Biochemist: The target is the C-terminal part of a transcriptional regulatory protein from Eubacteriales: MNPIINRKQDILYKDLAVDLTAHRVSRAGHELLLTPREFALLAVLVTHCDTALSRSQLLEAAWGYAFIGESRTVDVHINRLRRKLGLQNDIQTVYKVGYRLNSAN

The starting binder is a nanobody: QVQLVETGGGLVQPGGSLRLSCAASGFTIGLYTLGWARQVPGKGLEWVSRIAIAGDTQYQDSVKGRFTISRDNAKSTVYLQMNSLKPEDTAVYYCAKAGDFGPFSGALWGQGTQVTVSS

Co-folded model of the target and the binder:
């Protein structure tokens, strides 16, 4: 049932399908479960591939934080994304800058 | 064409409630911080509430506990539930889309909807 028709924006990153409307990610038709904060970080990274994003940029864009005190939480969530999605070689730590999702080849 | 259209304003008595809606088109609302601002008579534009991509919310102190921002990504709509309304809440309310990386300095605004709180 679709009483209001909305445009869907899906992004394909390798074998991951990222549904920006439903805030869901799947592989081969099977959903990979992310928390809202994990998904928001992924959404920012995947829409800005090859751009190194600082912890502050990620906090504000994804989570709405203006506080530096939450920067370690970004690190925890990036590590969870790497593990849950198999992106250990794709989400690069950029020393003294932050994180970057490298574009899929 | 990116567009924000606010509805749901009107005249209400003190202590009453209103629900504002903001229909968005031309962009994916789930990729941006969205929010509400208001133009109070005799004052400048002030922010009211924001909702981040992750669903985290922020409120101006004067509305905290009375107003609730929410969104429905499938309907491309942002809401502001306003409870326990006071005469000082009288304003034109605007929906806003933040620019890239969250700052409202590059925000897109709607046309606004009038809220009047008066006996």
């Amino acid at each position: 049932m679709n009483p209001i028709i909305n445009r869907k924006q899906d992004i394909l990153y390798k074998d991951l399908a990222v549904d920006l409307t439903a805030h869901r990610v799947s592989r081969a038709g099977h959903e990979l479960l992310l928390t809202p904060r994990e998904f928001a970080l992924l959404a920012v990274l995947v829409t800005h591939c090859d751009t190194a994003l600082s912890r502050s940029q990620l906090l504000e864009a994804a989570w709405g934080y203006a506080f530096i005190g939450e920067s370690r939480t970004v690190d925890v969530h990036i590590n969870r994304l790497r593990r849950k999605l198999g992106l250990q070689n794709d989400i690069q730590t950029v020393y003294k800058v932050g994180y970057r999702l490298n574009s899929a080849n | 064409q990116v567009q924000l259209v606010e509805t749901g304003g009107g005249l209400v008595q003190p202590g009453g409630s209103l629900r504002l809606s903001c229909a968005a088109s031309g962009f994916t609302i789930g990729l941006y911080t969205l929010g509400w601002a208001r133009q109070v008579p005799g004052k400048g534009l002030e922010w009211v509430s924001r909702i981040a991509i992750a669903g985290d919310t922020q409120y101006q102190d004067s509305v905290k506990g009375r107003f609730t921002i929410s969104r429905d990504n499938a309907k491309s709509t942002v809401y502001l539930q306003m409870n326990s309304l006071k005469p000082e809440d009288t304003a034109v309310y605007y929906c806003a889309k933040a620019g890239d990386f969250g700052p409202f300095s590059g925000a897109l605004w709607g046309q606004g909807t009038q809220v009047t709180v008066s006996s």

Numbering each chain sequentially, how does it sit?

Structural biologist: The structures and binding effects we are discussing are all computed, not measured. In CDR1, T28, G30 and L31 meet a target patch around L20 and H23. CDR2 lies against the target's R37, A40 and the stretch from A62 to Y65. F101 in CDR3 rests on the target's H48 and L53, and framework N73 contacts its T21.

Biochemist: What does I29V+Q58L do to the binder?

Structural biologist: I29 has no stable target contact, while Q58 hydrogen-bonds to the backbone of target G64. The predicted effect is neutral, so the parent stays. Neither new residue holds a contact, suggesting that this bond is dispensable.

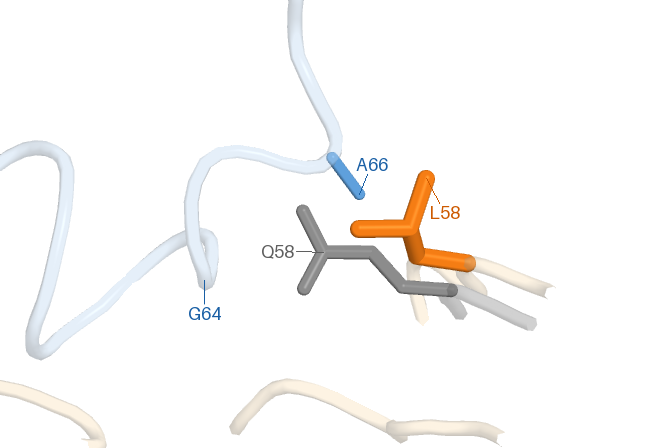
Q58L is shown near target G64 and A66, with the old side chain gray, the new one orange and target residues blue. Each close-up shows one of several predicted models, with close polar atoms joined by dashes; the discussion ignores those that don't recur across predictions.

Biochemist: And G106N in CDR3?

Structural biologist: G106 makes no lasting contact with the target. The mutant scores level with the parent and is not kept. Asparagine finds no partner either, and binder T28 loses its contact with target L20 at no apparent cost.

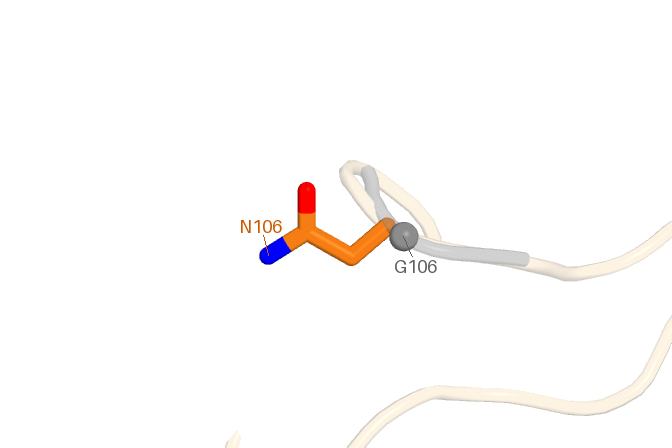
G106N is shown with no target residue near enough to draw.

Biochemist: What about F101Q?

Structural biologist: The phenylalanine lies against target H48 and L53. This mutant is predicted to bind far worse and cannot be placed reliably. A flexible, polar amide probably cannot replace the ring's broad nonpolar surface.

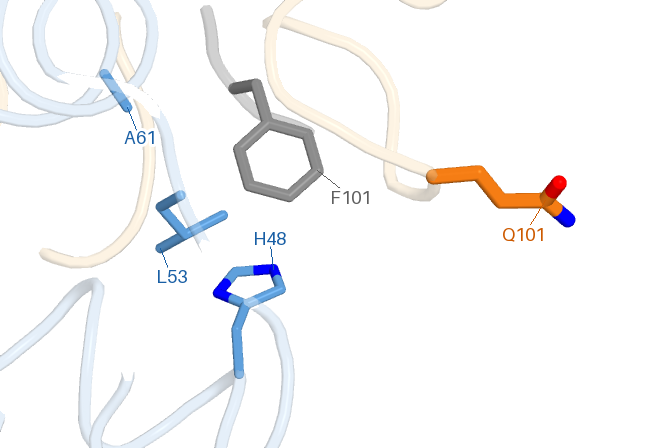
F101Q is overlaid on the parent's pose beside target H48, L53 and A61.

Biochemist: And F101Y?

Structural biologist: This adds a hydroxyl to the ring touching H48 and L53. It scores below the parent. Tyrosine keeps both contacts, but binder N73 loses its hydrogen bond to the backbone of target T21. Accommodating the hydroxyl may shift the nanobody.

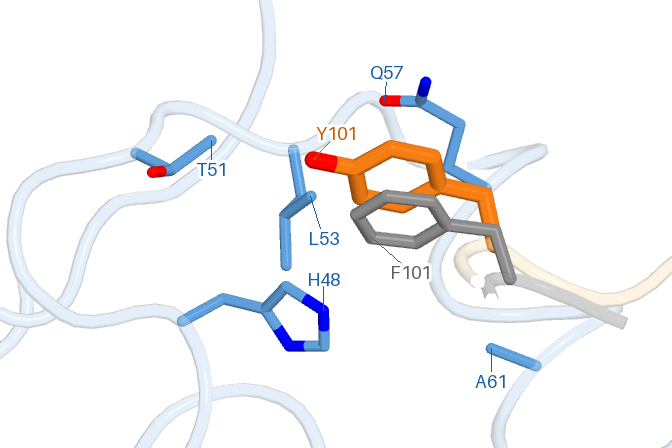
F101Y is shown among target H48, T51, L53, Q57 and A61.

Biochemist: How does A52S+D56T fare?

Structural biologist: A52 rests on target W63, while D56 forms a salt bridge with target R37 and a hydrogen bond to Y65. The pair is computed to be strongly unfavorable, and no dependable pose emerges. Losing the charge could be responsible, as could adding a hydroxyl beside W63; this mutant cannot separate them.

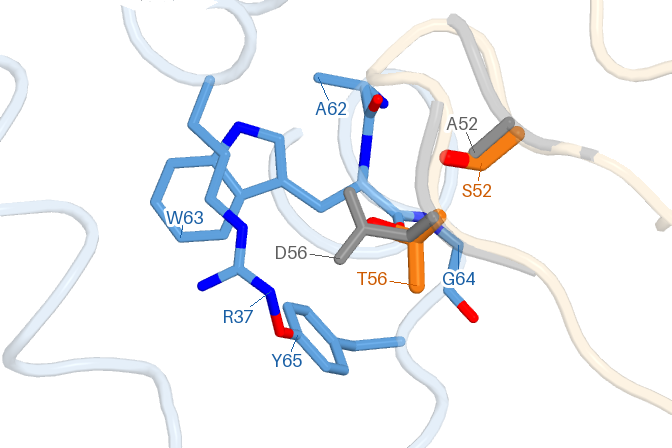
A52S+D56T is overlaid on the parent's pose near target R37, W63 and Y65.

Biochemist: What about A52V alone?

Structural biologist: That enlarges the methyl group facing W63. The predicted effect is strongly negative. Valine still touches W63 and also reaches target G64, so lost contact is not the explanation. Its branching close to the backbone may crowd a tight spot.

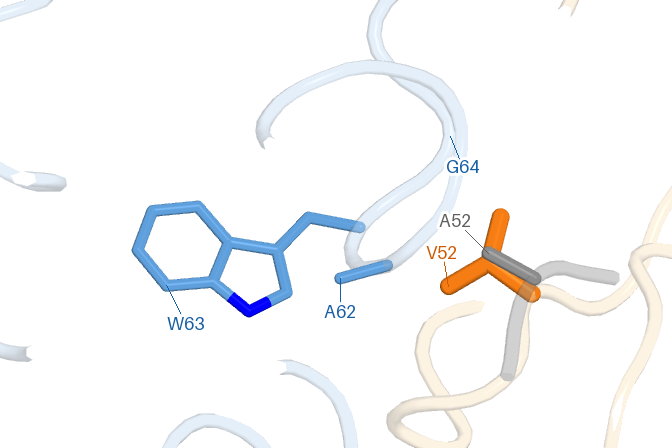
A52V is shown beside target A62, W63 and G64.

Biochemist: And L31W+F101M?

Structural biologist: L31 nestles against target L20, A43 and T47, and F101 against H48 and L53. The mutant scores far below the parent, with its placement uncertain. Tryptophan may be too bulky and methionine a poor stand-in for a flat ring, but neither can be blamed alone.

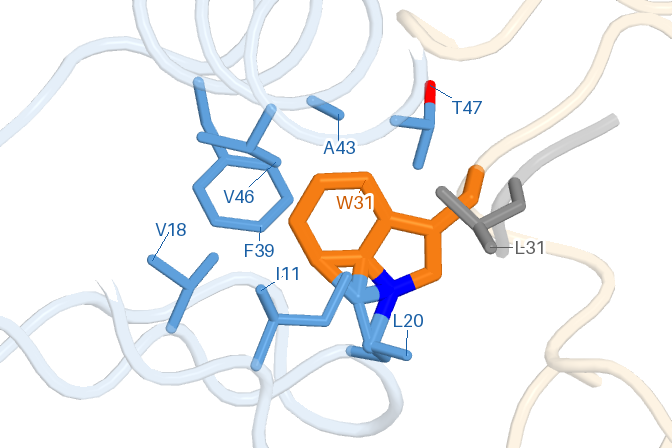
L31W is shown amid target residues including L20, F39, A43 and T47.

Biochemist: What happens with A54N?

Structural biologist: A54 touches target R37 and W63, and its backbone hydrogen-bonds to that of A62. The substitution is predicted to be very harmful, leaving no trustworthy pose. With the two backbones so close, there is probably little room for asparagine.

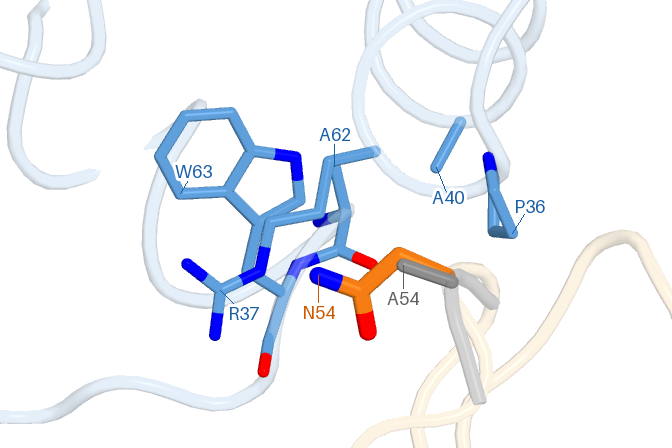
A54N is overlaid on the parent's pose near target R37, A62 and W63.

Biochemist: And L31I?

Structural biologist: This replaces the leucine against target L20, A43 and T47 with its isomer. The mutant is predicted to bind better and becomes the parent. I31 retains only L20, so its own contacts do not explain the gain. Its shape may let the other loops settle more closely.

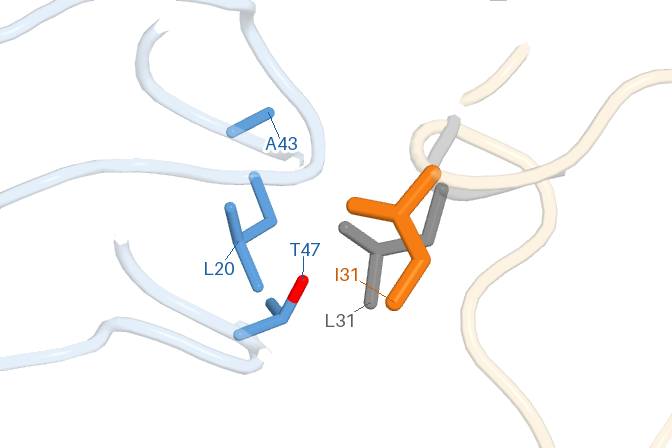
L31I is shown with target L20, A43 and T47.

Biochemist: On that parent, what does F101N do?

Structural biologist: Here F101 touches target Q57 and A61 as well as H48 and L53. The predicted effect is large and negative. Asparagine holds no target contact, and binder I53 loses a backbone hydrogen bond to target A62. As with glutamine, a polar amide seems unable to anchor CDR3.

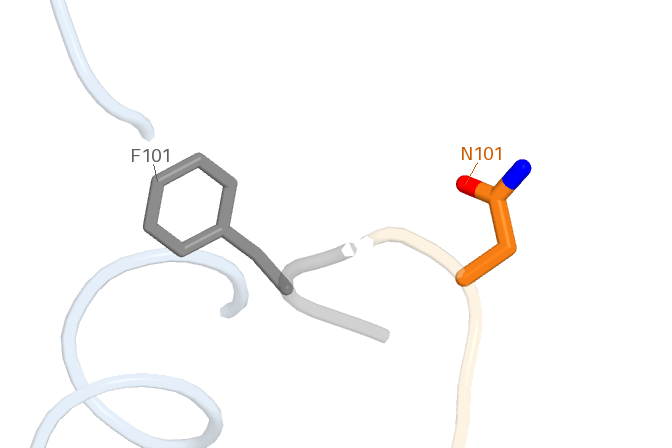
F101N is shown with the parent overlaid on the mutant's pose and no target residue within drawing range.

Biochemist: How about T28I+I29V?

Structural biologist: In this parent, T28 hydrogen-bonds to target Q9 and leans on L20, while I29 has no regular partner. The pair is computed to be favorable, and both are carried forward. I28 lies against Q9 and L20, whereas V29 still makes no stable contact. Extra nonpolar surface at 28 plausibly outweighs the lost hydrogen bond, although neither substitution is tested alone.

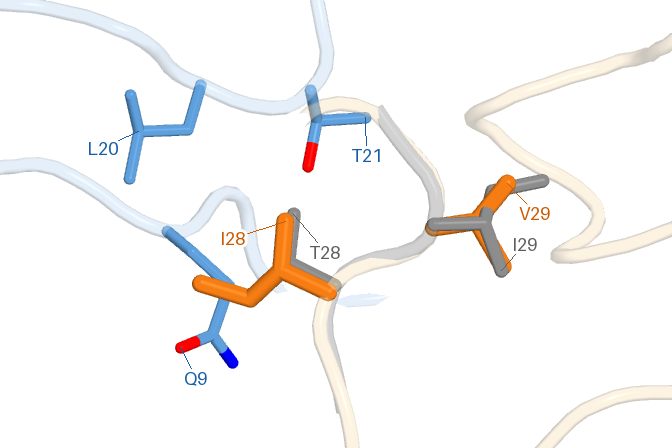
T28I+I29V is shown near target Q9, L20 and T21.

Biochemist: What does P103S do?

Structural biologist: P103 only grazes target E60. The mutant scores above the parent and replaces it. Serine also just brushes E60, but binder F101 picks up a contact with target A61. Removing proline's backbone constraint may help CDR3 seat that ring.

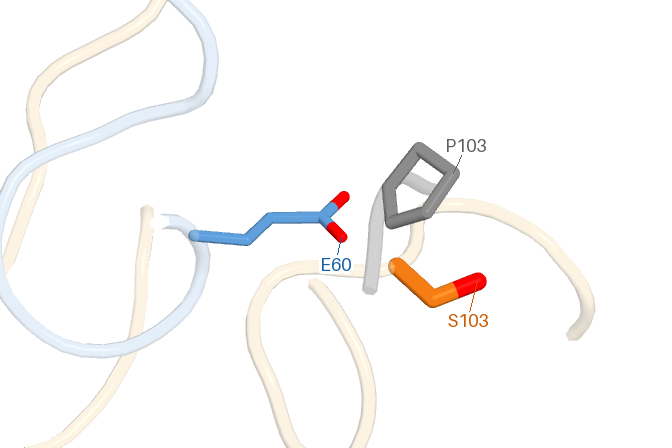
P103S is shown beside target E60.

Biochemist: And next door, G102R?

Structural biologist: G102 makes only glancing contact with target E60 and A61. The substitution is predicted to be harmful. Yet arginine lies along E60 and forms a salt bridge with it, and F101 gains target Q57, so the contacts do not account for the result. The loop may need glycine's flexibility, and pairing charges carries a cost in shedding water.

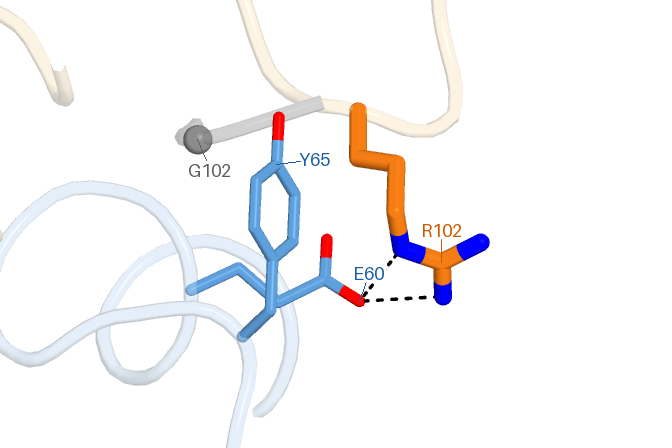
G102R is shown near target E60 and Y65, with the parent overlaid on the mutant's pose.

Biochemist: What about G30F?

Structural biologist: The backbone of G30 hydrogen-bonds to target H23. This mutant scores far below the parent. Phenylalanine merely skims H23, that bond disappears, and binder N73 loses its hold on target T21. The ring probably pushes this edge of the interface apart.

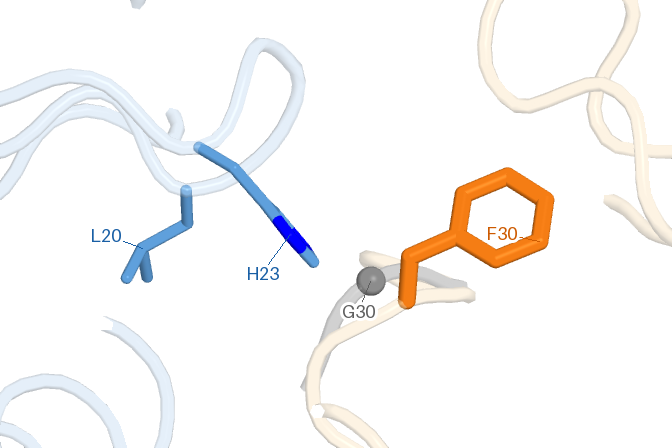
G30F is shown with target L20 and H23.

Biochemist: And I53Y?

Structural biologist: I53 sits on target A40 and A62, sharing a backbone hydrogen bond with the latter. Tyrosine is computed to be highly unfavorable, with no convincing bound arrangement. The space over those alanines is probably too small for a long aromatic side chain.

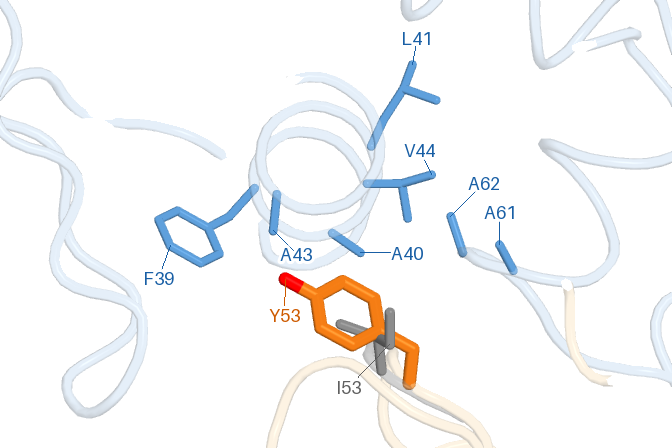
I53Y is shown among target residues including A40, V44 and A62.

Biochemist: What does A52L do?

Structural biologist: A52 still rests on target W63. The mutant is predicted to bind worse. Leucine touches G64 instead, and binder I53 and A54 both lose their backbone hydrogen bonds to target A62. A54 gains target P36 and F101 gains Q57, apparently without compensating. As with valine, extra bulk seems to disturb the fit of CDR2.

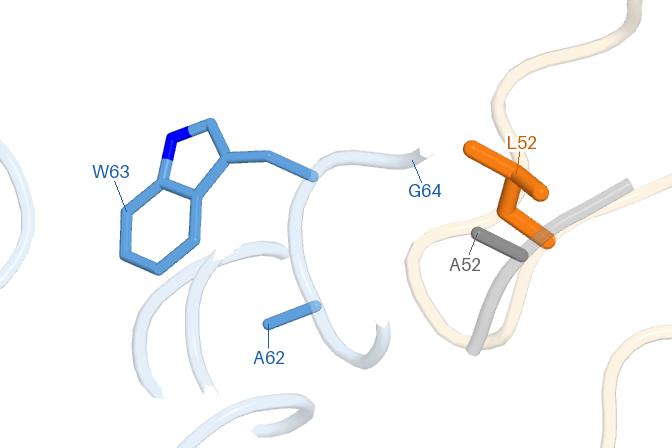
A52L is shown beside target A62, W63 and G64.

Biochemist: Which design comes out best overall?

Structural biologist: The one carrying T28I+I29V+L31I+P103S. It is predicted to bind far better than the start, with a confidently modelled interface. Its sequence is: QVQLVETGGGLVQPGGSLRLSCAASGFIVGIYTLGWARQVPGKGLEWVSRIAIAGDTQYQDSVKGRFTISRDNAKSTVYLQMNSLKPEDTAVYYCAKAGDFGSFSGALWGQGTQVTVSS

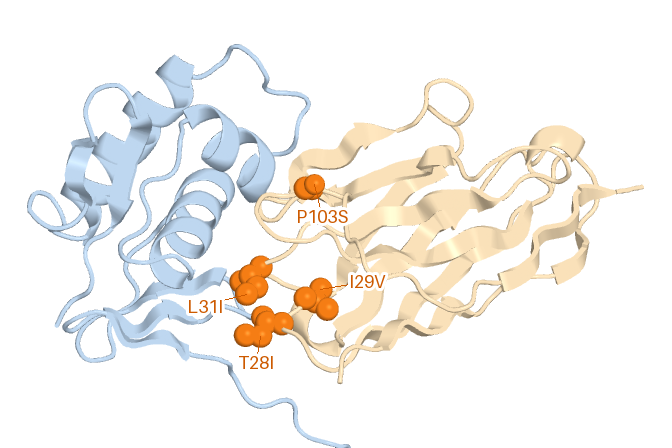
The final complex shows the target in pale blue and the binder in pale orange, with substituted side chains as orange spheres.

Biochemist: So what does this target want from a binder?

Structural biologist: The predictions favor a close fit from all three loops. In CDR1, they favor isoleucines at 28 and 31 against target L20, with G30 beside H23 and framework N73 on T21. In CDR2, they favor alanines at 52 and 54 flanking I53, which lets the backbone pair with target A62. D56 facing target R37 is worth keeping, though its contribution is not isolated. In CDR3, they favor F101 on target H48, L53 and A61, followed by glycine and serine.

They disfavor larger side chains at 30 and 52 to 54, polar replacements at 101, and arginine at 102. An added contact, even a salt bridge, is not enough to make a design score higher.